User: The target is a BrnT family toxin from Sessilibacter corallicola: MSVEDLEFEWDEDKNTVNIFKHGIDFWDAIYIWSDPIRQERYDIEHSNSNEDRWQTIGVSRFGVLMVVYTDKVNFEESDIRIISARKAESHEVKQYQTMTYSNGAML
The starting nanobody is: QVQLVESGGGLVQAGDSLRLSCAASGRTSSLAVMAWFRQAPGKEREFVAAINARYDTTYYADSVRGRFTISKDNAKNTVNLRMNSLKSEDTAIYYCAASTEFYSRLVGSESLYQYWGQGTQVTVSS

Predicted complex (target, then binder):
């Protein structure tokens, strides 16, 4: 599944704040969906009965990013709302690299 | 929380086909991946097949590739395993598993999976 197959949306005020705080434009962040080894994790701490939040880690031209999004997947279409995007922290980069490169195996 | 219940096991002859189903209930929107594992008597539990719960990407163990097909029915929150050309070596307890995390490299690893069903017996007589 690549960026061309998905519909993305976001609040432009949140994107403005995200650029100011993290230096990452959501327009640039969506391209981690083209990373074939992008990782996904359900965000149990920030999800509730009204909203399922997800964390995803993938590579971009800015390096490895961590993106928080909500997935309003209805069964007829995919719809991804970006909440925040930042560069991955060093421990997150190490985890991403470990899951991608191990002895005797390449993805 | 997520609960998984397998069904469809039974006794069949070599060469026959069989379809297993895994029904998921609870907070199923939190699932990233669902999979089938199996355990033959006296052996370690092994990976059979997996499907990304949000996309159509599928993964298979080499021993079943081309014979088994994993699929998902989103309307019923079920994952199916269609098993064709069954062999005596396919005799095992088949387990459904699921995780809230997806790492493509780890889909064959038991450690990825947080939720497990009780298992359903498949016996293939020669």
């Amino acid at each position: 599944m690549s960026v061309e197959d998905l519909e993305f949306e976001w609040d432009e005020d949140k994107n403005t704040v995200n650029i100011f705080k993290h230096g990452i434009d959501f327009w640039d962040a969506i391209y981690i969906w083209s990373d074939p080894i992008r990782q996904e994790r359900y965000d149990i701490e920030h999800s509730n009965s009204n909203e399922d939040r997800w964390q995803t880690i993938g590579v971009s031209r800015f390096g490895v990013l961590m993106v928080v999004y909500t997935d309003k997947v209805n069964f007829e279409e995919s719809d991804i709302r970006i909440i925040s995007a930042r560069k991955a922290e060093s421990h997150e980069v190490k985890q991403y690299q470990t899951m991608t490169y191990s002895n005797g195996a390449m993805l | 929380q997520v609960q998984l219940v397998e069904s469809g096991g039974g006794l069949v002859q070599a060469g026959d086909s069989l379809r297993l189903s895994c029904a998921a209930s609870g907070r199923t929107s939190s699932l990233a991946v669902m999979a089938w594992f199996r355990q033959a008597p006296g052996k370690e539990r092994e990976f059979v097949a997996a499907i990304n719960a949000r996309y159509d990407t599928t993964y298979y163990a080499d021993s079943v590739r081309g014979r088994f097909t994993i699929s998902k029915d989103n309307a019923k929150n079920t994952v199916n395993l269609r098993m064709n050309s069954l062999k005596s070596e396919d005799t095992a307890i088949y387990y459904c598993a699921a995780s809230t995390e997806f790492y493509s490299r780890l889909v064959g690893s038991e450690s990825l999976y947080q939720y497990w069903g009780q298992g359903t017996q498949v016996t293939v007589s020669s």
Where do they meet?

Reply: All structures and binding effects here are computed predictions, with none measured in a laboratory. Numbering runs sequentially along each chain.

The site centers on the target strand from Q39 to Y42. In the binder's CDR3, T100 and F102 form backbone-to-backbone hydrogen bonds with target Y42 and E40. CDR1 lies against target Y42, D52 and W54. In CDR2, R54 makes salt bridges with target E40 and D71, while Y55 rests on target M1 and L6.

User: What does S29Y+R105N do to the starting design?

Reply: Predicted binding is reduced. Binder S29 in CDR1 hydrogen-bonds to target D52, and R105 in CDR3 grazes the target's C-terminal stretch, including M99 and L107. The variant has no reliable pose. Tyrosine may be too long to replace serine's bond, but either swap could be responsible.

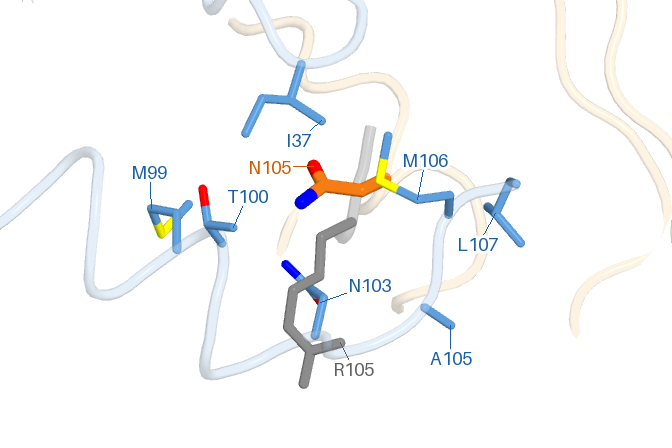
R105N near target M99, T100, N103 and L107, with the old side chain gray, the new one orange and target residues blue. These views use one predicted model apiece and draw its polar contacts as dashes; the description keeps to bonds found in a majority of the models.

User: How about S30I+S104G?

Reply: This is expected to be a much weaker binder. Binder S30 sits against target Y42, and S104 in CDR3 only brushes target P36 and I37. No dependable complex emerges after the swaps. Isoleucine might crowd Y42, or glycine might loosen CDR3.

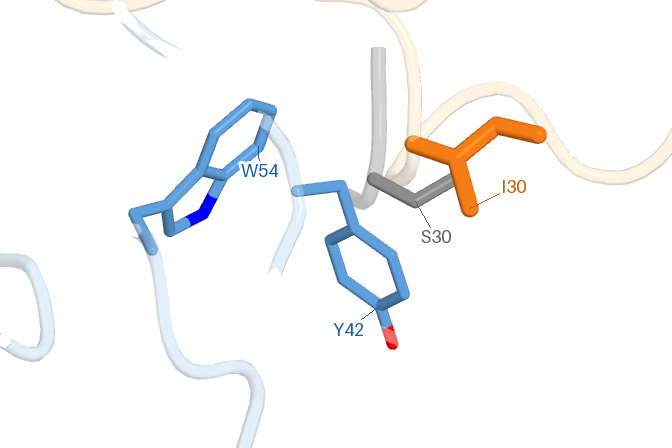
S30I beside target Y42 and W54.

User: And S30N+E101L?

Reply: Predicted binding is greatly reduced, and the variant's placement is uncertain. Asparagine enlarges the binder residue facing target Y42, while leucine removes the charge from CDR3's E101, which lies against target R41. Their effects cannot be separated here.

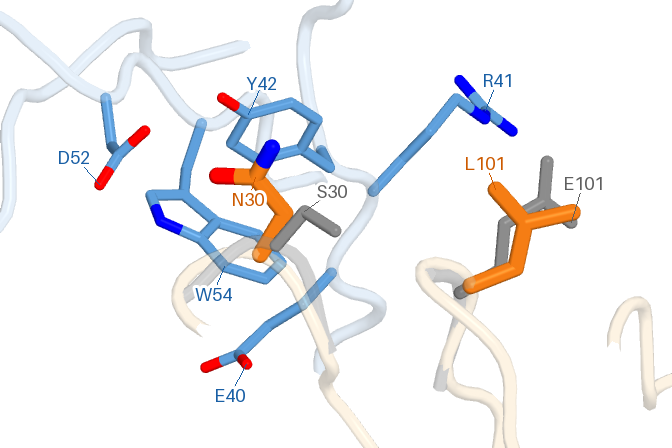
S30N+E101L laid onto the earlier design's pose, with target E40, R41, Y42, D52 and W54.

User: What happens with F102Q alone?

Reply: The result is expected to be a far weaker binder, with no trustworthy pose. Binder F102 bonds to target E40 through its backbone, which glutamine could also do. I infer that the aromatic ring helps hold CDR3 in shape for that pairing.

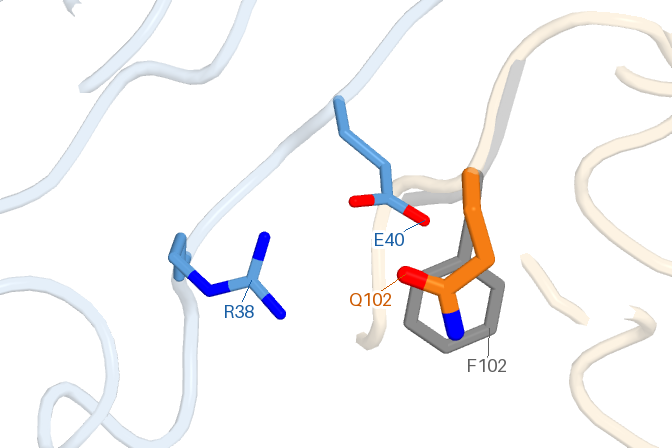
F102Q near target R38 and E40.

User: What about S30W?

Reply: Predicted binding is reduced. A tryptophan in the binder could in principle stack on target Y42, but serine's contact gives way to an unsettled pose. The space there is probably too tight for so large a ring system.

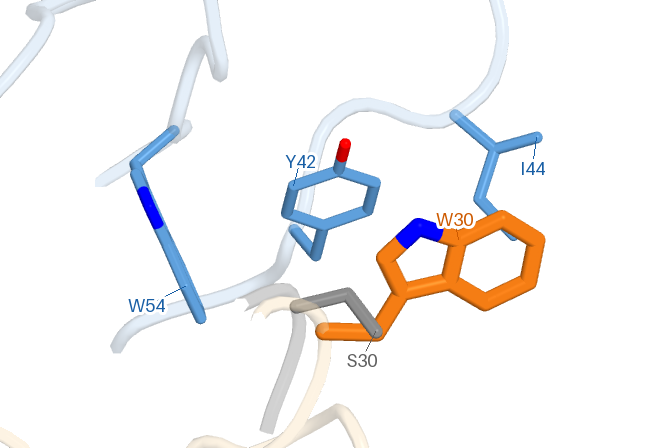
S30W among target Y42, I44 and W54.

User: How does S30V+R105Y fare?

Reply: It is expected to be a weaker binder. Valine adds a branch beside target Y42, and tyrosine replaces a flexible, charged side chain near target M99. Crowding is plausible, but with two swaps and no firm pose, the cause stays open.

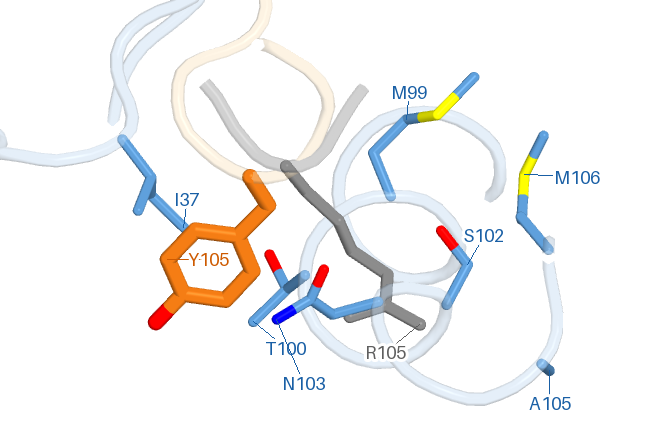
R105Y with target I37, M99, T100, N103 and M106.

User: What comes of E101Q+R105L?

Reply: Predicted binding is reduced, again without a well-defined complex. CDR3 loses a negative charge beside target R41 and a positive one near the target's C-terminal stretch. Either loss could matter.

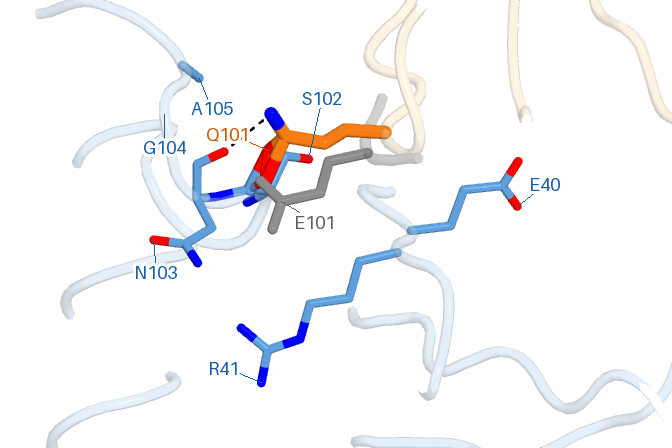
E101Q with target E40, R41 and S102 through A105.

User: And S30A?

Reply: Predicted binding is essentially unchanged, so the starting design stays. Alanine rests on target Y42 just as serine does. The hydroxyl seems dispensable, and since every larger residue tried at binder position 30 appears in a losing variant, small size is the likely requirement.

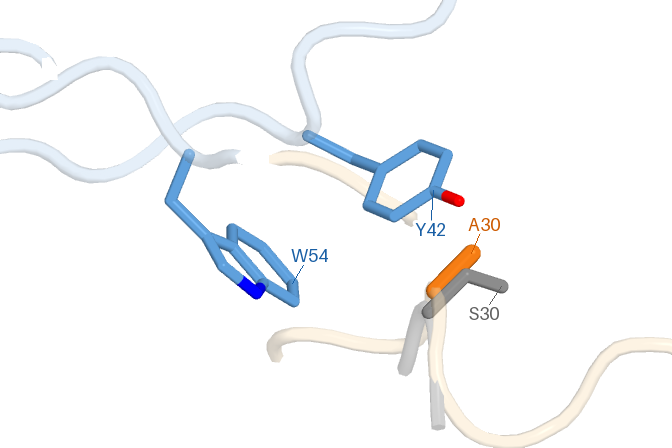
S30A next to target Y42 and W54.

User: What does E101D do?

Reply: It is expected to give a weaker binder. Aspartate keeps the charge but is one carbon shorter, and no convincing pose remains. Glutamate's reach along target R41 appears to matter, so charge alone is not enough.

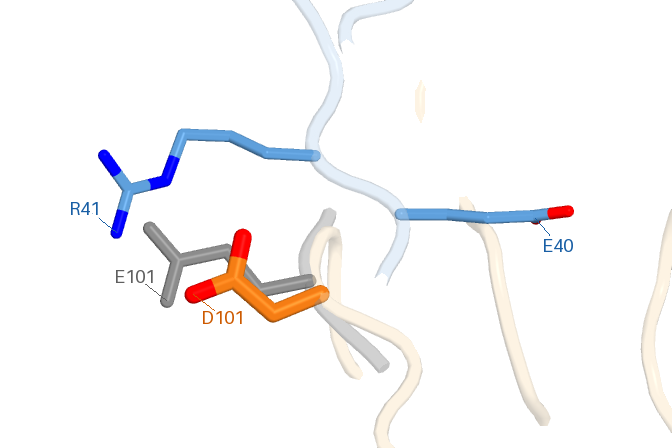
E101D beside target E40 and R41.

User: What about Y55F+L106Q?

Reply: Predicted binding is improved, making this the best design so far. Binder Y55 touches target M1 and L6; phenylalanine keeps both and adds E40, Y69 and I80. Without the hydroxyl, the ring may settle better into this largely hydrophobic patch. In CDR3, Q106 only skims target M99, where leucine packs against it. The new contacts point toward F55, though neither swap is tested alone.

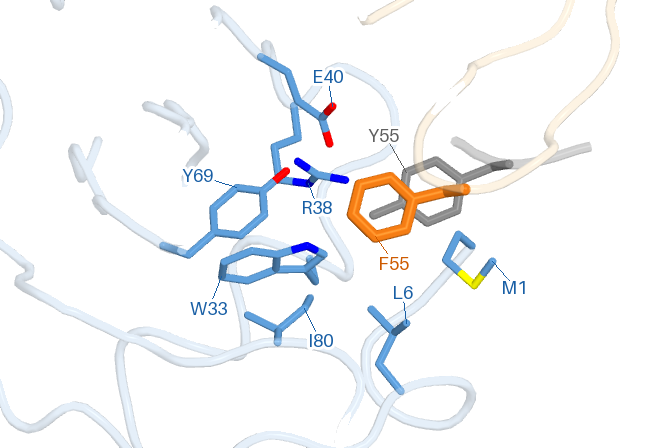
Y55F among target M1, L6, W33, R38, E40, Y69 and I80.

User: On that design, what does E101Q do?

Reply: Predicted binding is reduced, and the swap is dropped. Glutamine still lies against target R41, and binder Q106 even gains a hydrogen bond to the backbone of target M99. The contacts don't explain the loss, though removing a negative charge beside arginine might.

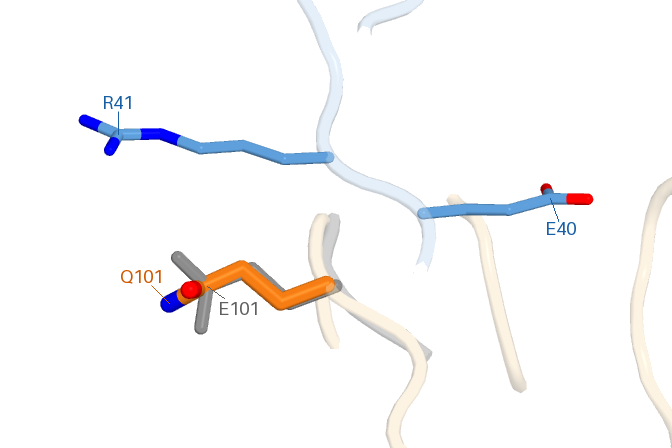
E101Q near target E40 and R41.

User: How about V33A+Y103N?

Reply: This is expected to be a stronger binder and becomes the best design so far. Binder position 33 in CDR1 has no lasting target contact either way. In CDR3, asparagine keeps tyrosine's contact with target Q39 but gives up M99. Binder R105 now packs against M99 and hydrogen-bonds to the backbone of target Y96. The smaller residue at 103 may make room for it, although V33A could contribute indirectly.

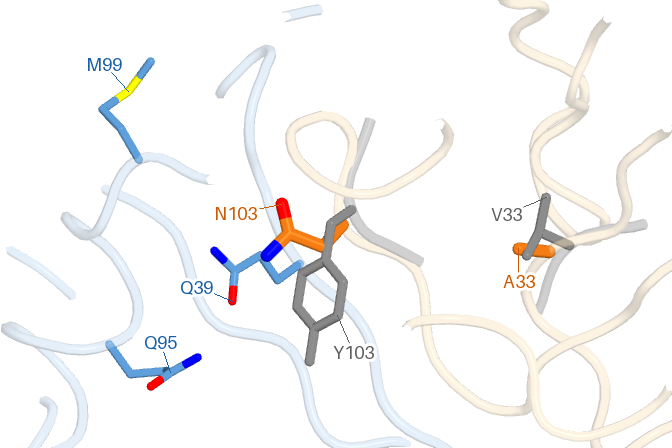
V33A+Y103N with target Q39, Q95 and M99.

User: And E101Q with those swaps in place?

Reply: Predicted binding is sharply reduced. Glutamate's contact with target R41 gives way to a complex with no reliable arrangement. Taken with E101D, this suggests that binder position 101 needs both length and negative charge.

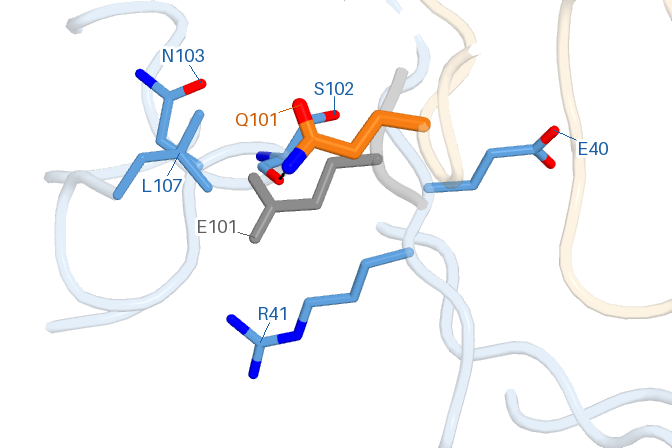
E101Q with target E40, R41, S102, N103 and L107.

User: What does R105K do?

Reply: It is expected to make a weaker binder. Binder R105 hydrogen-bonds to the backbone of target Y96 and Q97, at the end of a helix, and lies on M99. Lysine only brushes target I37, M99 and T100. The charge is the same, so arginine's guanidinium group, able to bond to several carbonyls at once, is probably what counts.

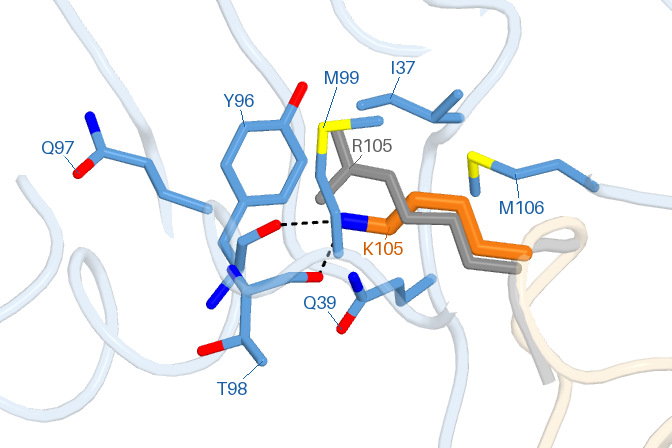
R105K near target I37, Q39 and Y96 through M99.

User: What about T57G?

Reply: Predicted binding is greatly improved, and this is now the best design so far. Binder T57 in CDR2 hardly reaches target M1, and glycine makes no steady contact. The gains are next door: binder D56 packs on M1 and hydrogen-bonds to its backbone, while F55 adds target R38. Glycine allows backbone angles that threonine resists, which may let the loop fit more closely.

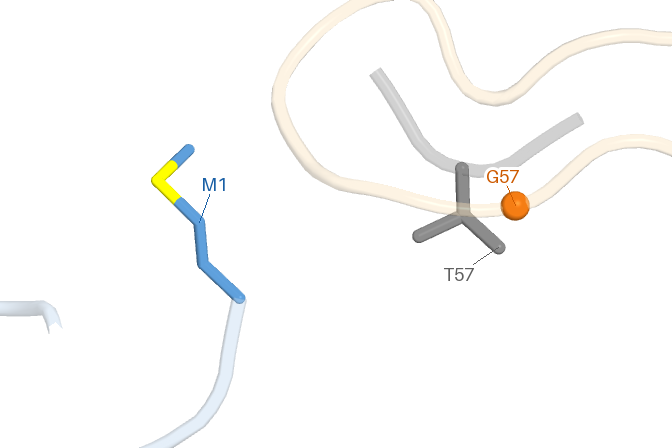
T57G near target M1.

User: How does R27L+F55G fare?

Reply: It is expected to be a much weaker binder. R27 in CDR1 loses its hydrogen bond to target Y42, and glycine gives up F55's packing on target M1, L6, W33, R38, E40 and I80. Neither new residue keeps a stable contact, and the binder adopts a different pose. Losing the ring is the likelier cause, though it is not isolated.

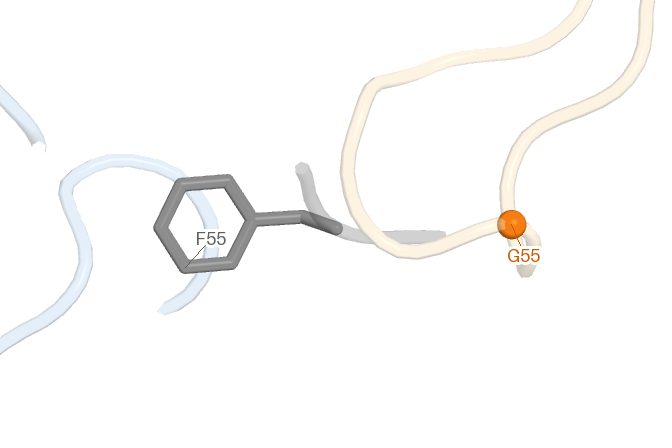
F55G with the old binder laid onto the new pose, where no target residue is close enough to be drawn.

User: And R27K+N103S?

Reply: Predicted binding is reduced. Binder K27 forms a salt bridge with target D52 in place of arginine's bond to Y42, and S103 still touches target Q39. However, binder R105 loses a hydrogen bond to the backbone of target T98, and Q106 comes off target T100. Serine may support CDR3 less well, but either swap could be the cause.

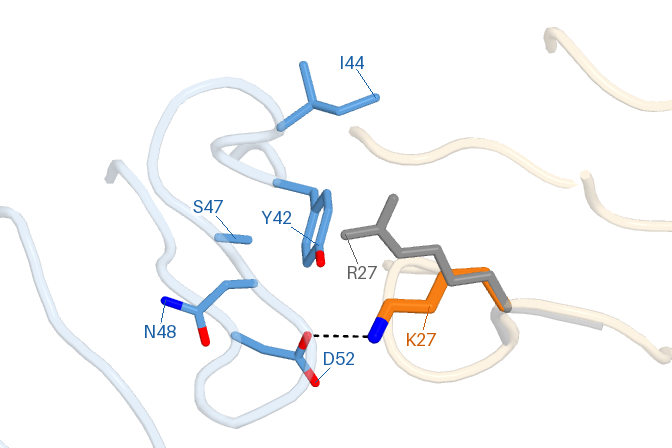
R27K with target Y42, I44, S47, N48 and D52.

User: What happens with F55Q?

Reply: The variant is expected to be a weaker binder. Glutamine trades the ring's broad packing for a hydrogen bond to target R38, and binder D56 loses its hold on target M1. A polar bond apparently cannot make up for leaving this hydrophobic patch unfilled.

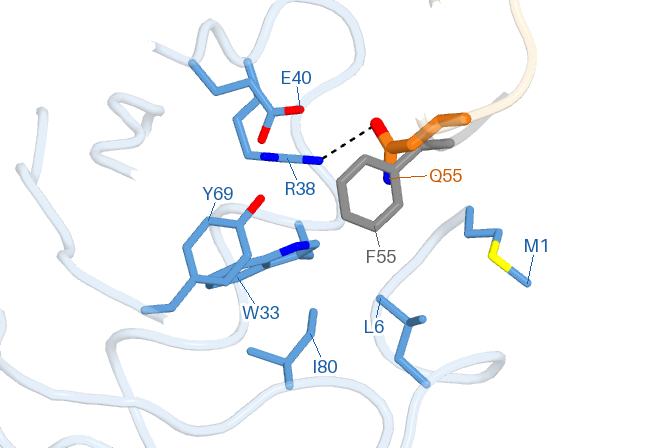
F55Q among target M1, L6, W33, R38, E40, Y69 and I80.

User: What about R27Y+L31V?

Reply: Predicted binding is about the same, so the pair is not kept. Binder Y27 preserves the hydrogen bond to target Y42, packs against it and adds a bond to D52. Position 31 in CDR1 only grazes target W54 as leucine or valine. The extra contacts bring no clear net gain.

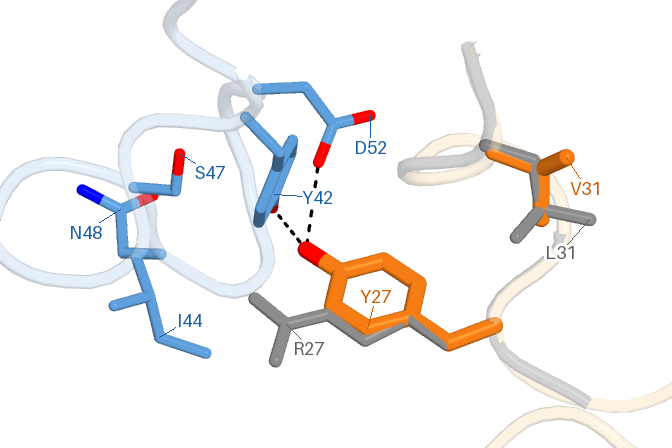
R27Y+L31V with target Y42, I44, S47, N48 and D52.

User: Which design comes out best overall?

Reply: The one from the T57G round, carrying V33A+Y55F+T57G+Y103N+L106Q. It is expected to be a much stronger binder than the start, and its interface is predicted with confidence.

Its sequence is: QVQLVESGGGLVQAGDSLRLSCAASGRTSSLAAMAWFRQAPGKEREFVAAINARFDGTYYADSVRGRFTISKDNAKNTVNLRMNSLKSEDTAIYYCAASTEFNSRQVGSESLYQYWGQGTQVTVSS

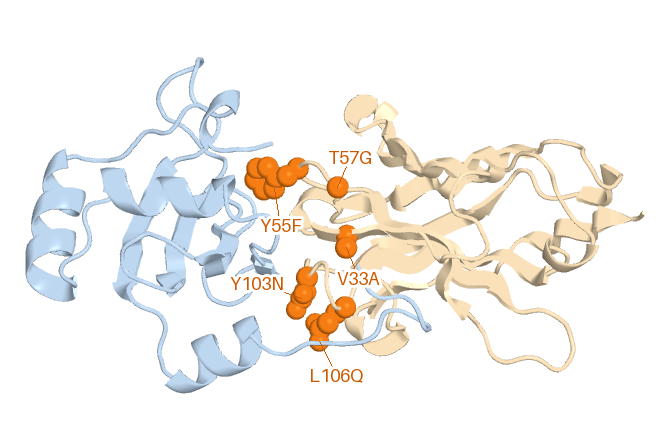
The final complex, with the target pale blue, the binder pale orange and the side chains that differ from the start as orange spheres.

User: So what does this target want from a binder?

Reply: The predictions favor a CDR3 that pairs its backbone with the target strand at E40 and Y42, with glutamate at binder position 101 beside target R41 and phenylalanine at 102. They favor arginine at 105 to engage the backbone of target Y96 through T98. Asparagine at 103 and glutamine at 106 accompany that arrangement, though each arrives with another swap.

In CDR2, they favor phenylalanine at 55 on the patch around target M1, L6, W33 and I80, and glycine at 57, which seems to bring D56 onto M1. Binder R54 retains its salt bridges with target E40 and D71, but is never varied.

In CDR1, they favor serine or alanine at 30 against target Y42, with S29 bonding to target D52. Position 27 appears to accept arginine or tyrosine, both of which bond to Y42.

They argue against bulk at binder position 30, shortening or neutralizing E101, removing the ring at 55 or 102, and lysine in place of R105.